# Shaping a minibinder against a clostridial flavodoxin

Our target is a flavodoxin from Clostridia, one of a family of small electron-carrying proteins.

Target sequence: MKKVSIIYWSNGGNVEIMANAIAEGASIGDVEVETKNVADSSLEDVLNSDAVAFGSPAMINDEIEEIDMKPFIESLKGIDINNKPLVLFGSCGWRETTFIDKWQEQMKEFGFNVIGKIVVRDSVEKKDIQRSKELGKLLAQV

We start from this 69-residue helical minibinder: MTEFEKKLAAIVKDAIEENKGLPKDKIVEAAIKDLEAYVKKQNLTDEEKEIYEKNKTFLEGQYEFFKNQ

Modelled complex:
């Protein structure tokens, strides 16, 4: 059975909404979908999944969340990722951001196959939910 | 990033490093306090006030998240 893990940091806002939409989109056929706060996640959640999604809001320095998410991501450096499919998702507040593009480059360097990304500015709209579901479906079909 | 945003980011980063080992909510609380202390000494433009308030609001949300874990 294919397993998809969605691992994110959120303070109950936009990133959590997107994670749930990705999970809904990935819940097709015999796909096991698991959605976890990064604090409850481990390296095994990544290694034992056929595809993963990572989510974080943009911090003040235009980087991913620094207390839980960043250390988790950094722990993947040097691990044999073997081109595992990955979707990145995030939110930003008040200004344009490049954090998702920087994050994508980092994940490519770690050996992931980044197959999609989405960033929502301000609030999640219907179009963002639909796009997030589409990304979830892509994860399930790899 | 503006120079003001870079300064706020550095303050937050330093607070996290200086307070490693404390509970996560206390680390975030220290970052909030350090930002407030810095801003008190400044004559902020309207744009800078907006940047500060947005980042303070985010940190307050982060604080509540870790406090309730």
């Amino acid at each position: 059975m294919k397993k998809v893990s969605i691992i994110y940091w959120s303070n109950g806002g936009n990133v959590e909404i997107m994670a749930n939409a990705i999970a809904e989109g990935a819940s097709i056929g015999d796909v096991e979908v698991e959605t976890k706060n990064v604090a409850d996640s481990s390296l095994e959640d990544v290694l034992n999944s056929d595809a993963v999604a990572f989510g974080s809001p943009a911090m003040i320095n235009d980087e991913i969340e620094e207390i839980d998410m960043k250390p988790f991501i950094e722990s993947l450096k040097g691990i044999d990722i073997n081109n595992k499919p990955l979707v990145l998702f995030g939110s930003c507040g008040w200004r344009e951001t490049t954090f998702i593009d920087k994050w994508q480059e980092q994940m490519k360097e770690f050996g992931f196959n980044v197959i999609g990304k989405i960033v929502v500015r301000d609030s999640v709209e219907k179009k963002d939910i639909q796009r997030s579901k589409e990304l979830g479906k892509l994860l399930a079909q790899v | 990033m503006t120079e003001f945003e870079k300064k706020l980011a550095a303050i937050v980063k330093d607070a996290i490093e200086e307070n490693k080992g404390l509970p996560k909510d206390k680390i975030v609380e220290a970052a909030i306090k350090d930002l407030e202390a810095y801003v008190k000494k400044q004559n902020l433009t309207d744009e800078e006030k907006e940047i500060y308030e947005k980042n303070k609001t985010f940190l307050e949300g982060q604080y509540e998240f870790f406090k309730n874990q």

The site on the target is mostly loops. It offers aromatic W9 and W94, hydrophobic M59, I60 and I67, acidic E65, E66 and D68, and basic R95.

Every structure and binding outcome we'll see is a computed estimate, and none has been measured. We compare each mutant with the baseline, the best design up to that point.

## F to Y at position 66

We begin in binder helix 3, where F66 rests against the target's W9, I67 and D68. Relative to the starting design, the tyrosine mutant is predicted to bind better, and it becomes our baseline.

The ring keeps that packing and adds hydrogen bonds to the target's W9, E65 and D68. A hydroxyl plausibly suits this partly polar spot.

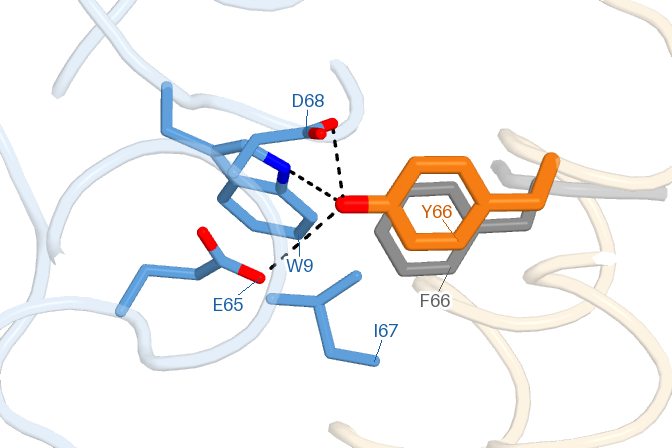
F to Y at position 66 beside the target's W9, E65, I67 and D68, with the old side chain gray, the new one orange and target residues blue. The close-ups each come from a single predicted structure, whose polar contacts are dashed; the text follows the consensus of the predictions, so the two can differ.

## K to H at position 54, F to Y at position 65

Staying in helix 3, K54 touches the target's W94, and F65 touches its W9, N11 and N37. We'd expect this mutant to bind more strongly than the baseline, so we keep both substitutions.

Those contacts survive, Y65 hydrogen-bonds to the target's N37, and binder I51 reaches W94. The new polar contact or the histidine ring against tryptophan could help; we can't divide the credit.

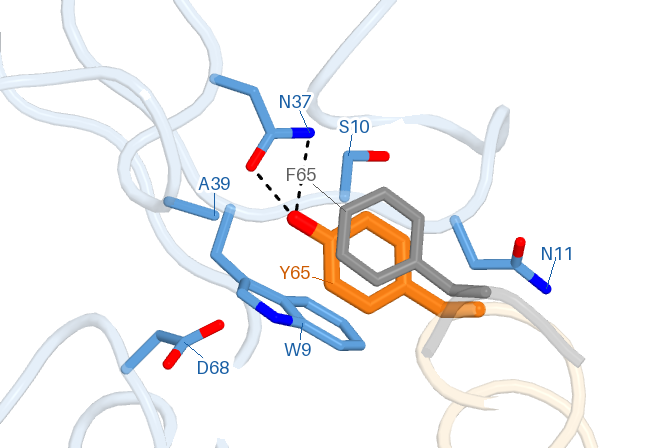
F to Y at position 65, with the target's W9, S10, N11, N37, A39 and D68.

## H to W at position 54, Y to K at position 66

Binder H54 lies on the target's W94, while Y66 packs and hydrogen-bonds around its W9 and D68. Replacing both produces far looser predicted binding, and the baseline stands.

No reliable bound structure emerges. Lysine may be a poor stand-in for the ring, tryptophan may be too bulky, or both.

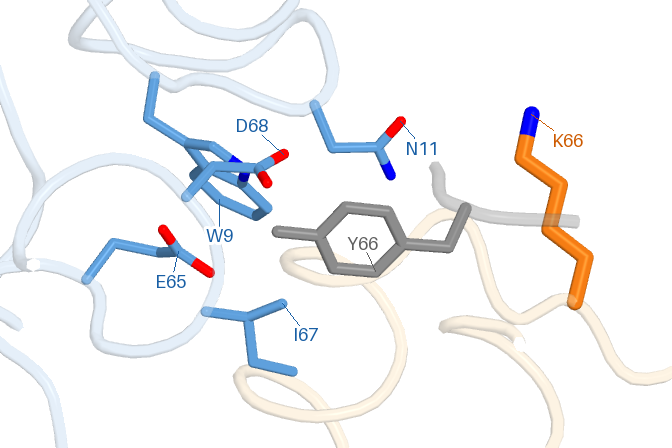
Y to K at position 66, laid onto the earlier design's pose, with the target's W9, N11, E65, I67 and D68.

## A to V at position 9

Over in helix 1, A9 sits against the target's I60 and N61. The valine mutant is a weaker predicted hit than the baseline, so alanine stays.

V9 touches only N61, and binder L8 also loses I60, although H54 gains a hydrogen bond to the target's W94. Perhaps the branched side chain nudges the helix away from I60.

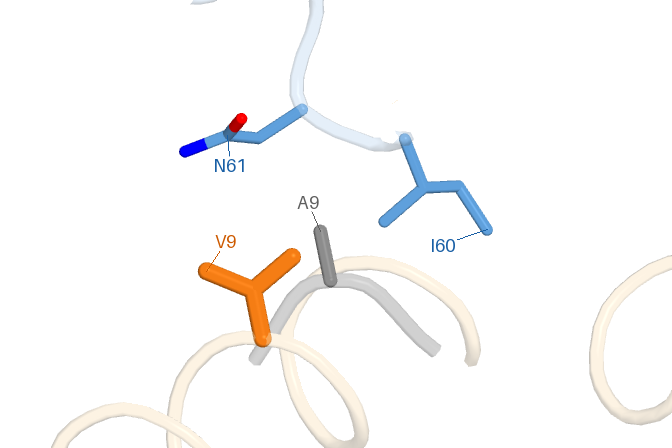
A to V at position 9, with the target's I60 and N61.

## F to L at position 58

F58, in helix 3, contacts the target's W9, P57 and M59. With leucine, predicted affinity rises, and we have a new baseline.

L58 settles on the target's M59 and I60. Binder L59 gains I60 and binder Q62 gains M59, while L8 loses I60. A smaller hydrophobic side chain may let helix 3 sit closer to this loop.

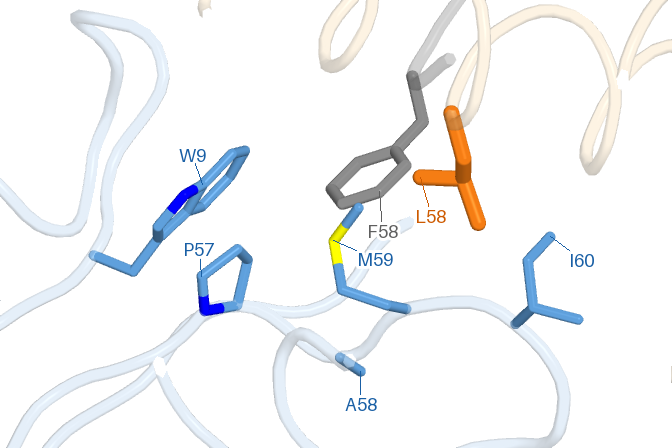
F to L at position 58, with the target's W9, P57, A58, M59 and I60.

## E to D at position 5, I to L at position 16

In helix 1, E5 forms a salt bridge with the target's R95, and I16 touches its E66. With both substitutions installed, the design is predicted to be a superior binder, and we carry them forward.

The shorter D5 keeps the salt bridge, and L16 reaches the target's I67 as well as E66. That added hydrophobic contact might help, but neither substitution is tested alone.

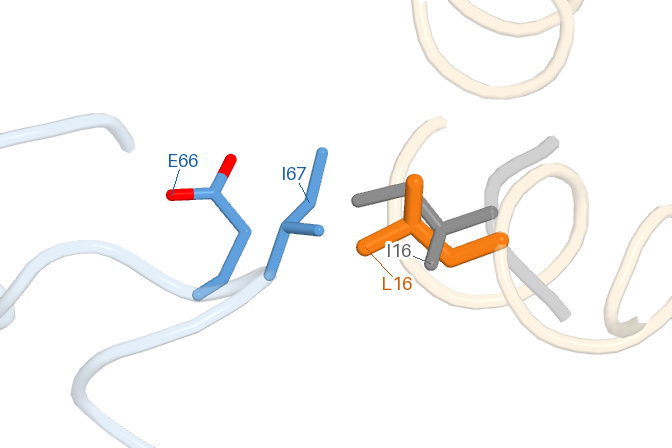
I to L at position 16, with the target's E66 and I67.

## L to I at position 16, H to E at position 54

Binder L16 leans on the target's E66 and I67, and H54 on its W94. This mutant is expected to bind about as well as the baseline, so we stay with the baseline.

Isoleucine makes the same contacts as leucine, so reaching I67 doesn't require leucine. E54 keeps W94 and forms a salt bridge with the target's R95. Binder M1 gains R95 and K24 packs against D68, but binder E50 loses W94. Gains and losses may cancel.

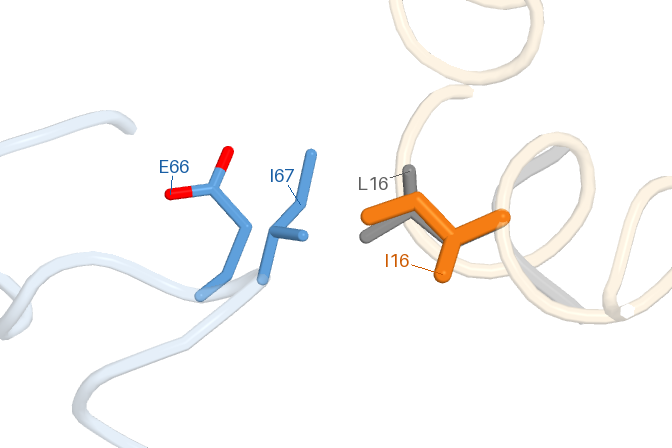
L to I at position 16, with the target's E66 and I67.

## L to A at position 8, K to N at position 41

L8, in helix 1, only grazes the target's I60, and K41, in helix 2, has no lasting target contact. We'd expect weaker binding from this mutant, and we set it aside.

Neither new residue holds on to the target. Binder H54 loses W94, while I51 gains R95. The contacts offer little explanation, though the substitutions might disturb the binder's own helices.

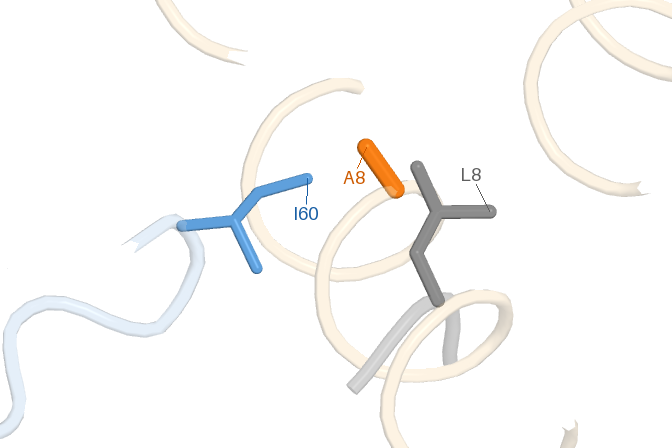
L to A at position 8, with the target's I60.

## Y to F at position 66

Now we remove the hydroxyl from binder Y66, which hydrogen-bonds to the target's W9, E65 and D68. The reversal produces roughly equivalent predicted binding, and tyrosine stays.

F66 still packs against I67 and D68, but loses W9 and the hydrogen bonds. The hydroxyl's earlier advantage apparently depends on the surrounding design, and here the ring seems enough.

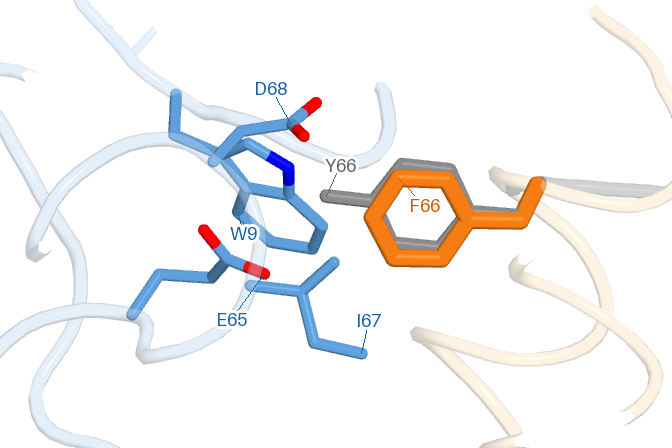
Y to F at position 66, with the target's W9, E65, I67 and D68.

## K to E at position 24, Y to L at position 66

K24, in helix 2, lies against the target's I67 and forms a salt bridge with D68; binder Y66 touches both residues too. This mutant is a much weaker predicted hit, and we drop it.

It has no dependable pose to inspect. Glutamate would face the like charge of D68, and leucine lacks the flat ring, so either could be responsible.

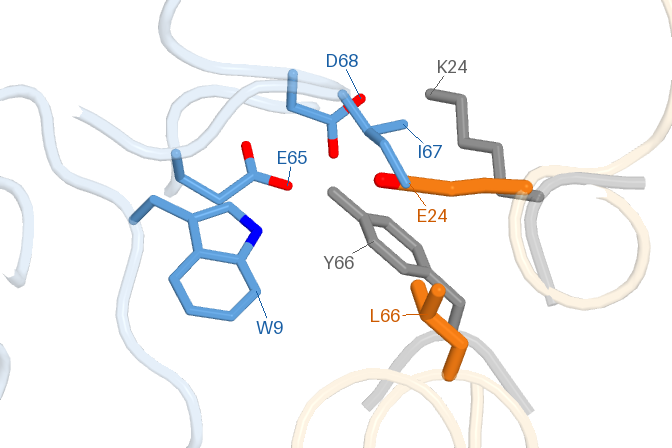
Y to L at position 66 and K to E at position 24, laid onto the earlier design's pose, with the target's W9, E65, I67 and D68.

## D to A at position 5, K to I at position 24

Binder D5 pairs with the target's R95, and K24 with its D68. For this mutant, predicted affinity falls sharply, leaving the baseline in place.

Again, the complex can't be modelled with confidence. Neither replacement can form a salt bridge, which suggests that at least one of these charge pairs matters.

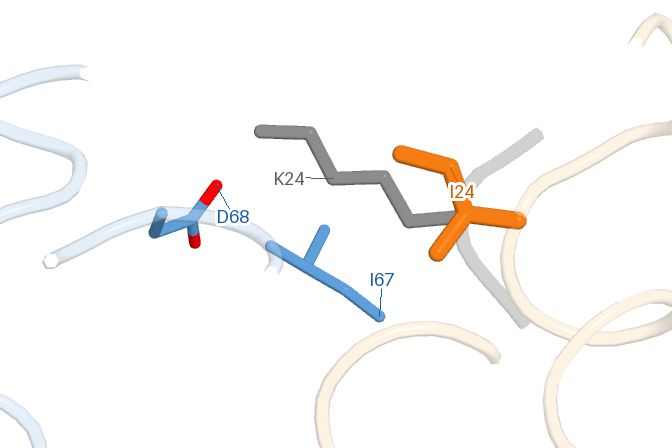
K to I at position 24, with the target's I67 and D68.

## K to R at position 24, G to L at position 61

Binder K24 meets the target's I67 and D68, while G61, in helix 3, just brushes its N11. With these substitutions, the model predicts an inferior binder, so we keep neither.

Yet R24 preserves the salt bridge, and L61 packs against the target's W9 and N11, with a backbone hydrogen bond to N11. Binder H54 trades W94 for R95, so the added bulk may shift helix 3. More contacts need not mean a better fit.

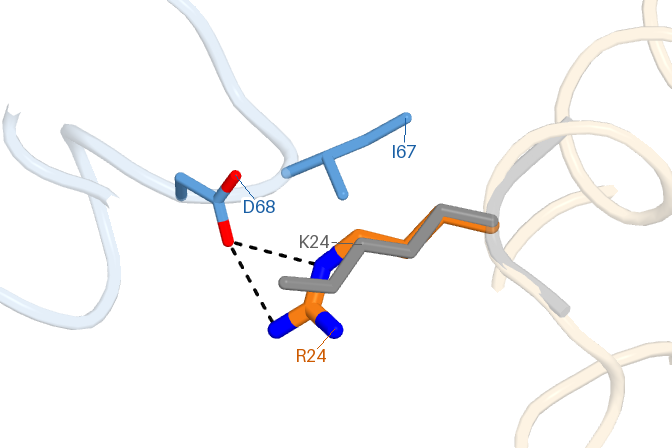
K to R at position 24, with the target's I67 and D68.

## H to I at position 54, Y to T at position 65

Binder H54 rests on the target's W94, and Y65 now covers its W9, S10 and N11. This mutant is predicted to bind worse than the baseline, and isn't kept.

I54 touches W94 and R95, and binder K24 packs against D68, but T65 reaches only W9 and binder E50 loses W94. Lost ring coverage is a plausible cause, as is placing two beta-branched residues in a helix.

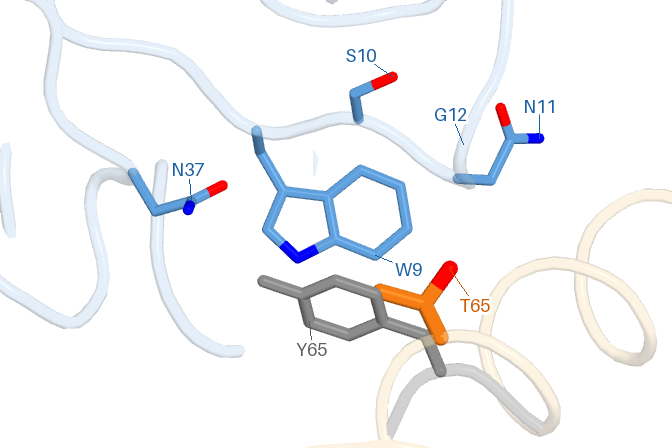
Y to T at position 65, with the target's W9, S10, N11, G12 and N37.

## Q to S at position 62

Q62, in helix 3, packs against the target's W9 and M59 and hydrogen-bonds to its E65 and E66. We'd expect the serine mutant to bind on par with the baseline, so glutamine remains.

S62 merely skims W9, N11 and M59. Glutamine's hydrogen bonds may add little, perhaps because water satisfies those acidic residues about as well.

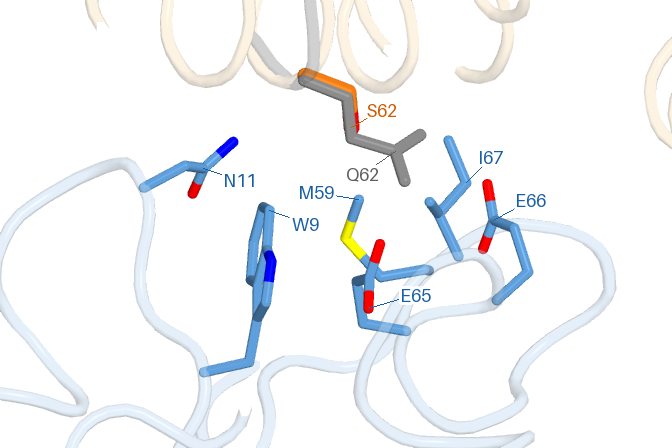
Q to S at position 62, with the target's W9, N11, M59, E65, E66 and I67.

## Y to N at position 66

Binder Y66 packs against the target's W9, I67 and D68, with hydrogen bonds alongside. Asparagine produces looser predicted binding, and we keep tyrosine.

N66 hardly reaches I67 and D68. Since phenylalanine is tolerated, the likely problem is losing the ring's size and packing surface.

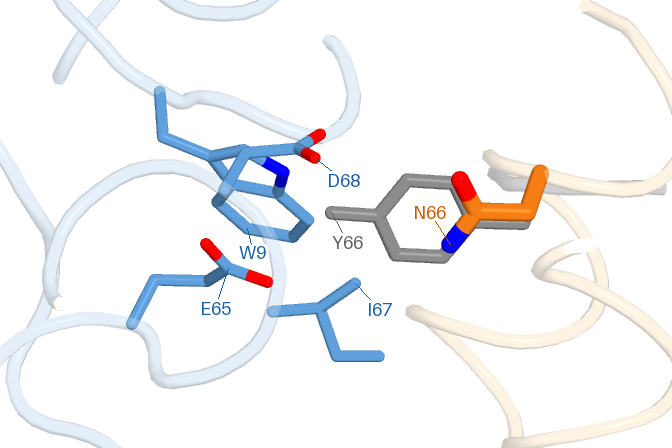
Y to N at position 66, with the target's W9, E65, I67 and D68.

## L to W at position 58

In the baseline, binder L58 nestles against the target's M59. The tryptophan mutant is a far weaker predicted hit, and leucine stays.

W58 touches the target's P57 instead. Binder E50 loses W94, and Q62 loses its hydrogen bond to the target's E66. With leucine ahead of phenylalanine too, we can infer that space here is limited.

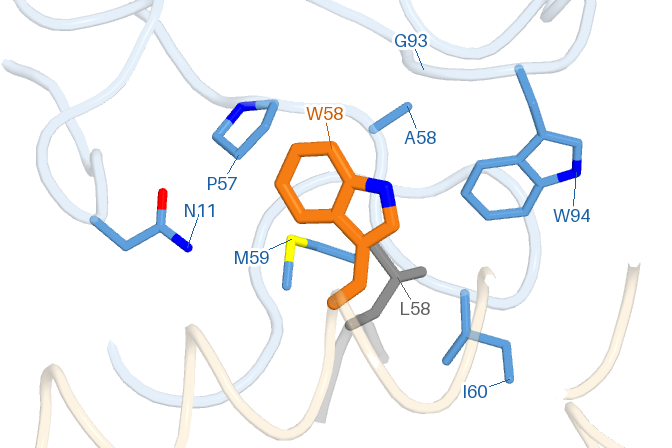
L to W at position 58, with the target's N11, P57, A58, M59, I60, G93 and W94.

## What this target wants from a binder

Our best design carries D5, L16, H54, L58, Y65 and Y66. It has a confidently modelled interface and is predicted to bind far better than the start.

Final sequence: MTEFDKKLAAIVKDALEENKGLPKDKIVEAAIKDLEAYVKKQNLTDEEKEIYEHNKTLLEGQYEYYKNQ

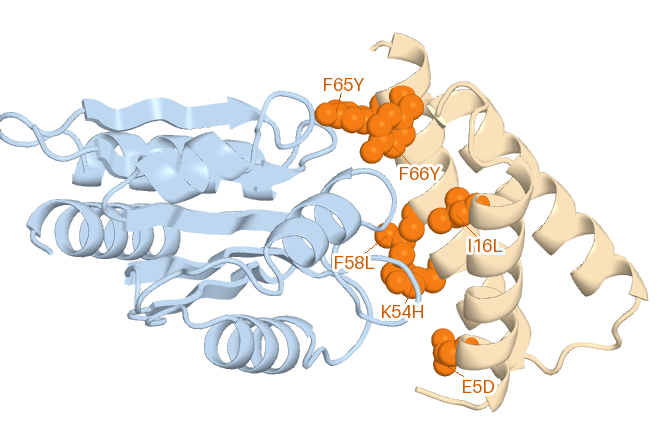
The final complex, with the target pale blue, the binder pale orange and side chains that differ from the start as orange spheres.

The predictions favor an aromatic ring, tyrosine or phenylalanine, at binder position 66 against the target's I67 and D68, and leucine at 58 against its M59. They favor a small residue at binder position 9, beside the target's N61.

From paired substitutions, they more tentatively favor a ring at binder position 65 over the target's W9 and N11, an acid at 5 facing its R95, and lysine at 24 facing its D68. Binder position 16 seems to accept leucine or isoleucine, position 54 histidine or glutamate beside the target's W94, and position 62 glutamine or serine.

They argue against large rings at binder position 58, giving up the ring at 66, and removing both salt bridges, and they suggest caution about trimming L8 or adding bulk at 61.